# Fitting a helical minibinder to a β-sheet surface

A β-sheet poses a particular chemical problem: most of its backbone groups already hydrogen-bond to one another, so a binder must work largely with the side chains they display. On this target, an ABM domain-containing protein from Streptomycetaceae, the site mixes aliphatic and aromatic side chains with a few polar ones.

Target sequence: MAIFMQAELAGVTTEQYDKLNAKLQSLPGNPFEGCLAHVAVPTASGLQIFDLWESEQALQRFNEVVMPVASEVGIPQGGTPKTGQVHNYWVPGA

Starting minibinder, 63 residues: SNLSPAEREVQRLVAEHVREKGKGFDAAELARRIVEAKEKYPGIPLDEIAFAMLVNVAAVRAQ

Predicted structure:
């Protein structure tokens, strides 16, 4: 079952986020396996991250990879991500 | 369809973008579209805009 995830990266700049992504993309394997869509949206308080994952297991594997990398680039991990199960998704009229 | 007004507006913006760009969404363009939608419709919660955008992108990519 697909998972929608929302996380706030308080005080994180787009530059810090780009460094995090570059490091993750440089890792061997595919840390983004099972990610259906990803976006980072700048806000007044920092960055909001929104994801769709194929499964909770795929999101959990990503979380295990991302935590040490985020620490390495100086991105604090203070907040708890909000998650919700996505029963179905489709585009009407397509 | 029991879409909220916010969901209908976001679906219209996504459909417009897909028509212009084909299947070629990128993350920076998607983020700009979400910010633009939030600025145009400040009463729509940001997570609702993002959810609608992401599910539509995922559905298009799955085809």

At the start, the binder's helix 2 places Leu30 and Ile34 on the target strand carrying Val39 and Val41. Helix 3 crosses the sheet, from binder Leu46 beside target Phe50 to binder Ala58 beside the target loop residue Tyr89.

All structures and binding effects here are computed, not measured, and could be mistaken. Each step applies one or two binder mutations to the parent sequence, meaning the best design so far.

## Step 1: L46F

According to the prediction, the L46F variant binds the target far worse than the parent sequence. Leu46, on helix 3, nestles against target Val41, Gln48 and Phe50, whereas the phenylalanine variant has no reliable bound position. A rigid ring probably cannot use the space that suits a branched leucine. Leu46 stays.

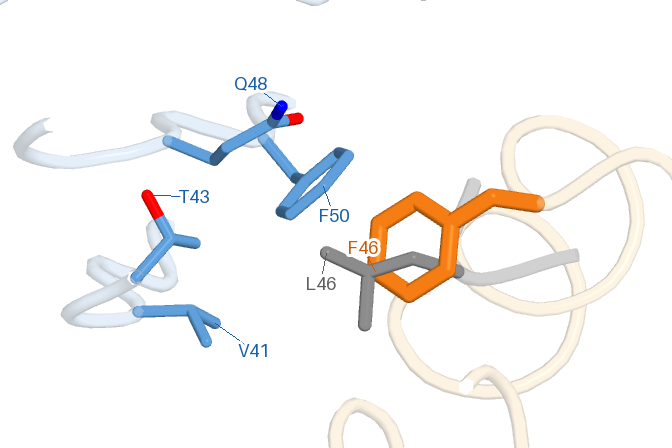
L46F is shown with target Val41, Thr43, Gln48 and Phe50, with the old side chain gray, the new one orange and target residues blue. These views use one predicted model apiece and draw its polar contacts as dashes; only those that persist from model to model count as bonds in the text.

## Step 2: V35R

The modelled interaction made by the V35R variant loses a great deal of strength against the parent sequence. Val35, on helix 2, only grazes target Val41 and Pro42, yet with arginine the binder cannot be placed with confidence. A long, charged side chain may fit poorly at this nonpolar margin. Valine is kept.

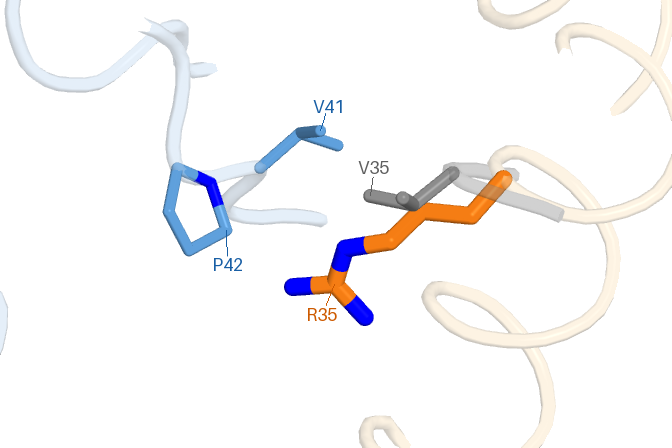
V35R is shown beside target Val41 and Pro42.

## Step 3: D26T and F51Y

Applied to the parent sequence, D26T and F51Y together favor predicted binding. Binder position 26 lies in a loop and makes no lasting target contact as either residue. On helix 3, Tyr51 rests against target Phe4 and Val86, just as phenylalanine does. The contacts do not explain the gain, and neither mutation can claim it alone. Both are carried forward.

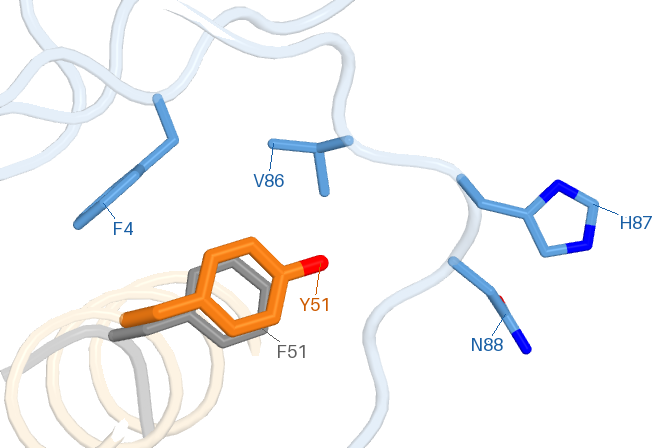
F51Y is shown with target Phe4, Val86, His87 and Asn88.

## Step 4: L30M

The L30M variant is predicted to bind better than the parent sequence. On helix 2, methionine keeps leucine's contact with target Val39, while binder Leu54 gains one with target Phe4. The unbranched, flexible methionine may let the helices settle more closely on the sheet. Met30 joins the parent sequence.

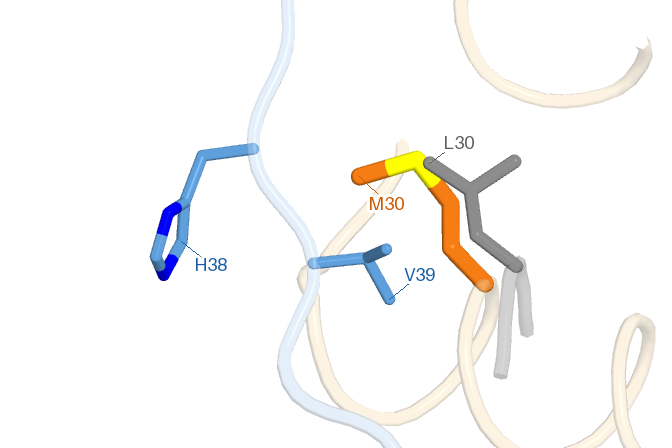
L30M is shown next to target His38 and Val39.

## Step 5: V57W

The computed interaction made by the V57W variant keeps roughly the strength of the parent sequence. Val57, on helix 3, scarcely reaches target Ala37, while tryptophan lies against both Ala37 and Val39. However, binder Ile34 loses contact with target Val39, binder Leu46 with target Val41, and binder Leu54 with target Phe4. The local gain seems to be paid for elsewhere, and Val57 remains.

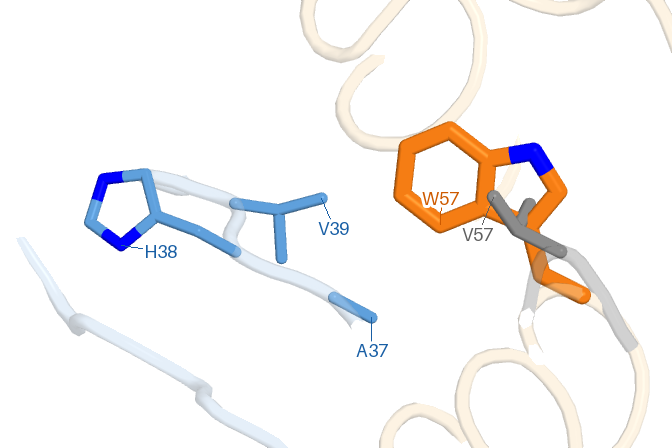
V57W is shown with target Ala37, His38 and Val39.

## Step 6: Q63W

Applied to the parent sequence, Q63W is predicted to disfavor binding strongly. Gln63, the binder's last residue, touches Ala94 at the end of the target chain. The tryptophan variant yields no trustworthy complex, so the cause is uncertain, though a bulky ring may be hard to accommodate here. Gln63 is retained.

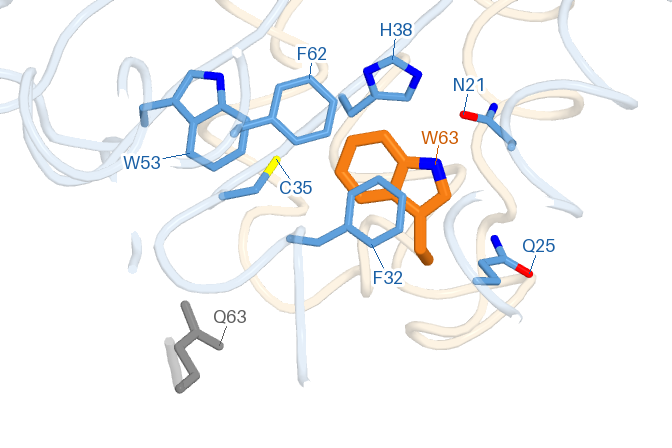
The Q63W variant is laid onto the earlier design's pose, with target Asn21, Gln25, Phe32, Cys35, His38, Trp53 and Phe62 drawn.

## Step 7: L46F

According to the prediction, the L46F variant of the current parent sequence binds far worse than that parent. Leucine again contacts target Val41, Gln48 and Phe50, and phenylalanine again leaves the binding geometry unresolved. The mutations adopted since step 1 apparently make no room for the ring, so leucine stays.

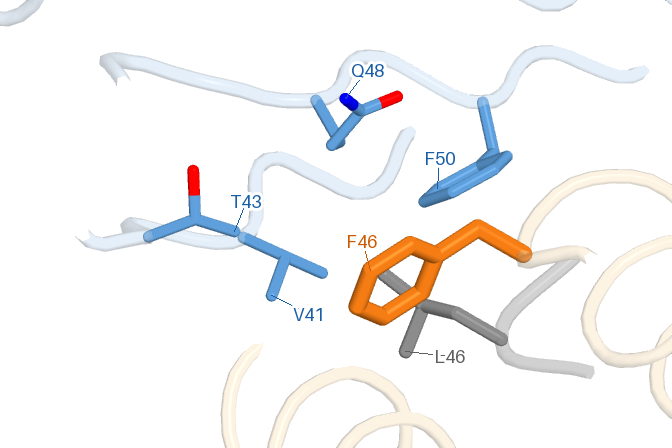
L46F is shown among target Val41, Thr43, Gln48 and Phe50.

## Step 8: L46Y

The interaction made by the L46Y variant is expected to be much weaker than that of the parent sequence. Leucine's fit against target Val41, Gln48 and Phe50 gives way to an uncertain placement. Adding a hydroxyl does not rescue the ring, which suggests that aromatic size or shape is the difficulty. The mutation is dropped.

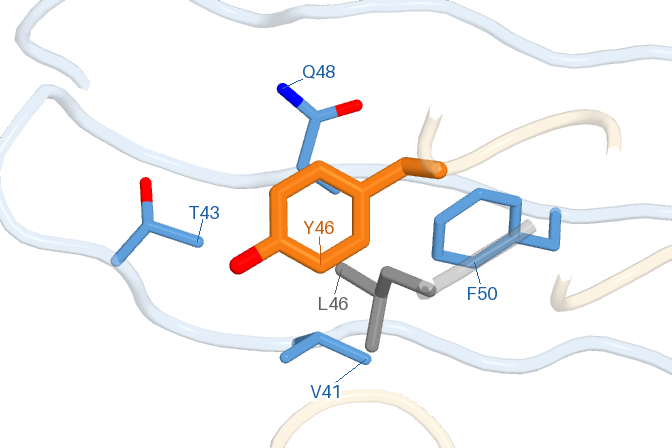
L46Y is shown with target Val41, Thr43, Gln48 and Phe50.

## Step 9: Q11L and R61K

Applied together to the parent sequence, Q11L and R61K strongly disfavor computed binding. Position 11, on helix 1, has no persistent target contact before or after. On helix 3, Lys61 preserves arginine's hydrogen bond to the backbone of target Leu36. These contacts leave the loss unexplained, and either mutation or both could be responsible. Neither is kept.

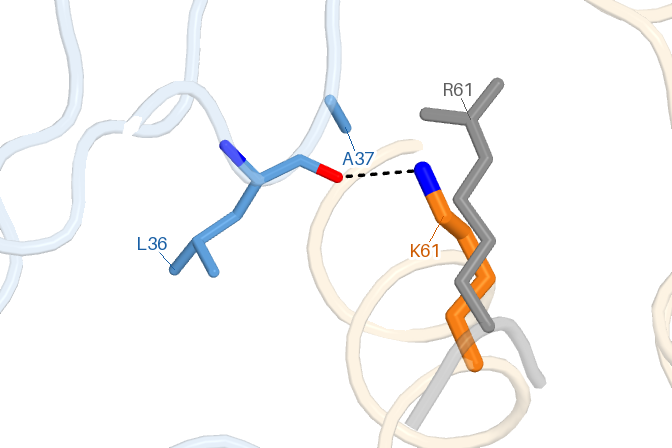
R61K is shown beside target Leu36 and Ala37.

## Step 10: V35A

The V35A variant is predicted to bind worse than the parent sequence. Shortening this helix 2 side chain removes its light touch on target Val41. Taken with V35R, this suggests that a medium-sized nonpolar residue suits the position, perhaps by supporting the binder's own packing as well. Val35 stays.

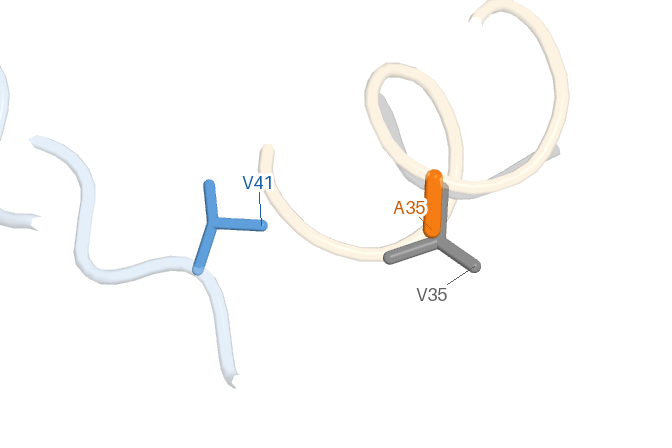
V35A is shown next to target Val41.

## Step 11: A31L and A50Q

The modelled interaction made by the variant with A31L and A50Q is far weaker than that of the parent sequence. Ala31, on helix 2, skims target Val39 and Ala40, and Ala50, on helix 3, sits against target Phe50. With both enlarged, no dependable arrangement emerges. Crowding is plausible, but cannot be assigned to one position. Both alanines remain.

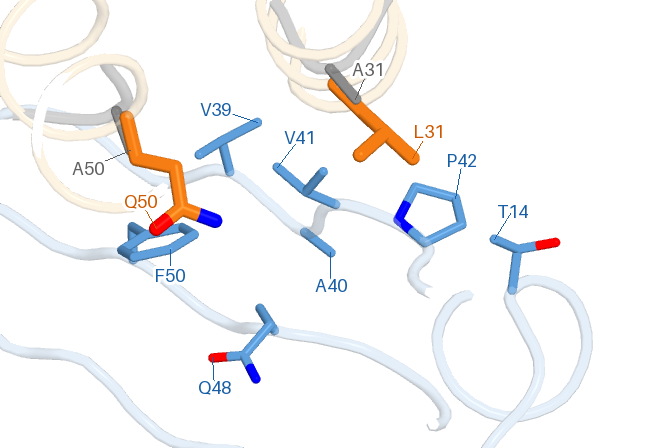
The variant with A31L and A50Q is laid onto the earlier design's pose, near target Thr14, Val39, Ala40, Val41, Pro42, Gln48 and Phe50.

## Step 12: A50I

Applied to the parent sequence, A50I heavily disfavors predicted binding. Alanine's methyl group meets target Phe50, whereas the isoleucine variant finds no convincing fit. Helix 3 probably passes too close to the sheet here for a larger side chain, a reading that also fits step 11. Ala50 is kept.

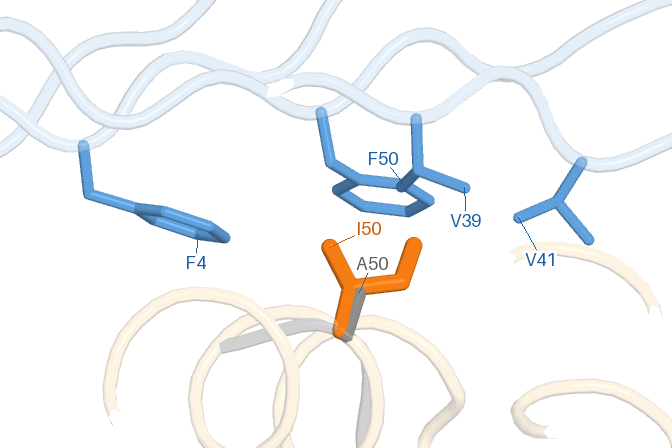
The A50I variant is laid onto the earlier design's pose, with target Phe4, Val39, Val41 and Phe50 drawn.

## Step 13: F25I

According to the prediction, the F25I variant binds the target better than the parent sequence. Neither residue at this binder loop position makes sustained contact with the target, so the interface offers no direct explanation. An effect on the loop leading into helix 2 is one possibility. Ile25 is carried forward.

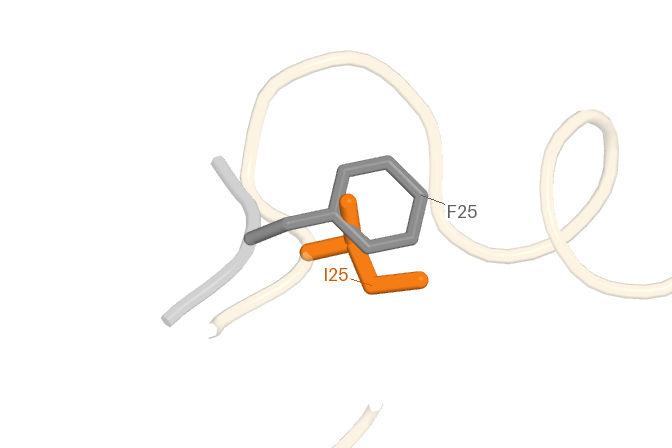
F25I is shown with no target residue close enough to be drawn.

## Step 14: A27Q

The computed interaction made by the A27Q variant keeps about the strength of the parent sequence. Ala27, early in helix 2, brushes target His38 and Val39. Glutamine lies against target Val39 and Ala40 and hydrogen-bonds to the Ala40 backbone. The cost of stripping water from a flexible amide and holding it still may offset these contacts. Ala27 remains.

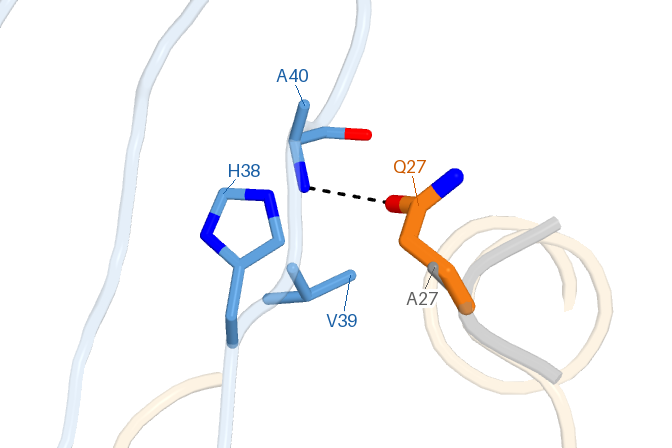
A27Q is shown with target His38, Val39 and Ala40.

## Step 15: Y51F

Applied to the parent sequence, Y51F is roughly binding-neutral in the prediction. Both rings contact target Phe4 and Val86, and phenylalanine also reaches target Trp90. The hydroxyl therefore seems dispensable. This hints that D26T contributes to the gain in step 3, although the surrounding sequence now differs. Tyr51 stays.

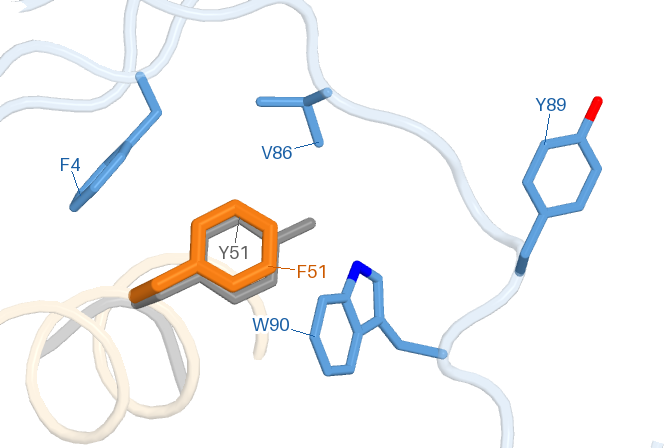
Y51F is shown among target Phe4, Val86, Tyr89 and Trp90.

## Step 16: A27Q and Y51F

The variant combining A27Q and Y51F is predicted to bind about as well as the parent sequence. Gln27 again replaces alanine's glancing contacts with packing against target Val39 and Ala40 and a hydrogen bond to the Ala40 backbone. Phe51 keeps tyrosine's contacts with target Phe4 and Val86. The two individually neutral mutations show no sign of cooperating, and neither is adopted.

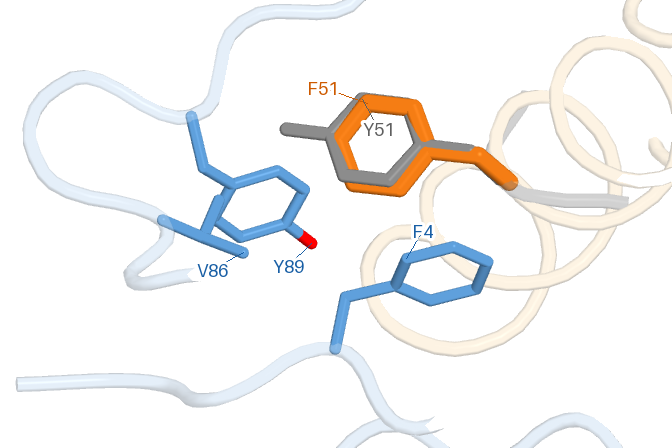
Y51F is shown beside target Phe4, Val86 and Tyr89.

## What this target wants from a binder

The best design comes from step 13 and carries F25I, D26T, L30M and F51Y. It is predicted to bind far better than the start, with a confidently modelled interface.

Final sequence: SNLSPAEREVQRLVAEHVREKGKGITAAEMARRIVEAKEKYPGIPLDEIAYAMLVNVAAVRAQ

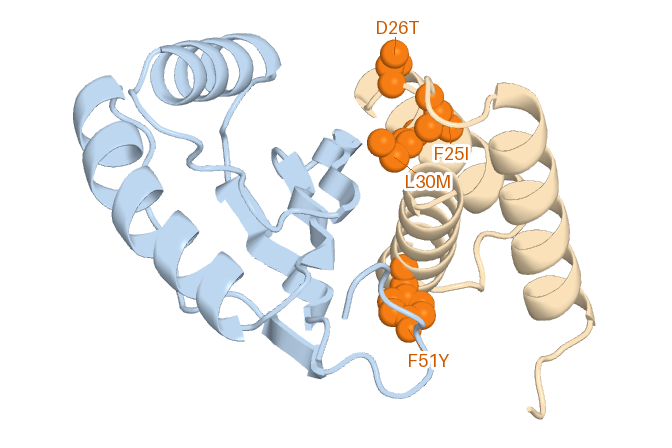
The whole final complex is shown with the target pale blue, the binder pale orange and side chains that differ from the start as orange spheres.

The predictions favor a closely fitted, mostly nonpolar face. On helix 3, Leu54 lies at its center, touching target Phe4, Ala37 to Val39, and Phe50 to Leu52. Binder Val55 and Ala58 meet target Tyr89, and binder Arg61 hydrogen-bonds to the target Leu36 backbone, though none of these positions is varied alone. Around target Phe50, the preferred binder residues are leucine at 46 and a small alanine at 50, while either tyrosine or phenylalanine at 51 covers target Phe4 and Val86.

On helix 2, Met30 and Ile34 cover the target's Val39 and Val41 patch, with methionine favored over leucine at 30 and valine over alanine or arginine at 35. The preceding loop also deserves attention, since Ile25 improves predicted binding without a steady target contact.

The predictions argue against aromatic rings at binder position 46, bulk at 50, tryptophan at 63 and the pairing of Q11L with R61K. Extra contacts from Gln27 or Trp57 bring no clear predicted gain, so a new contact is best judged by its effect on the whole interface.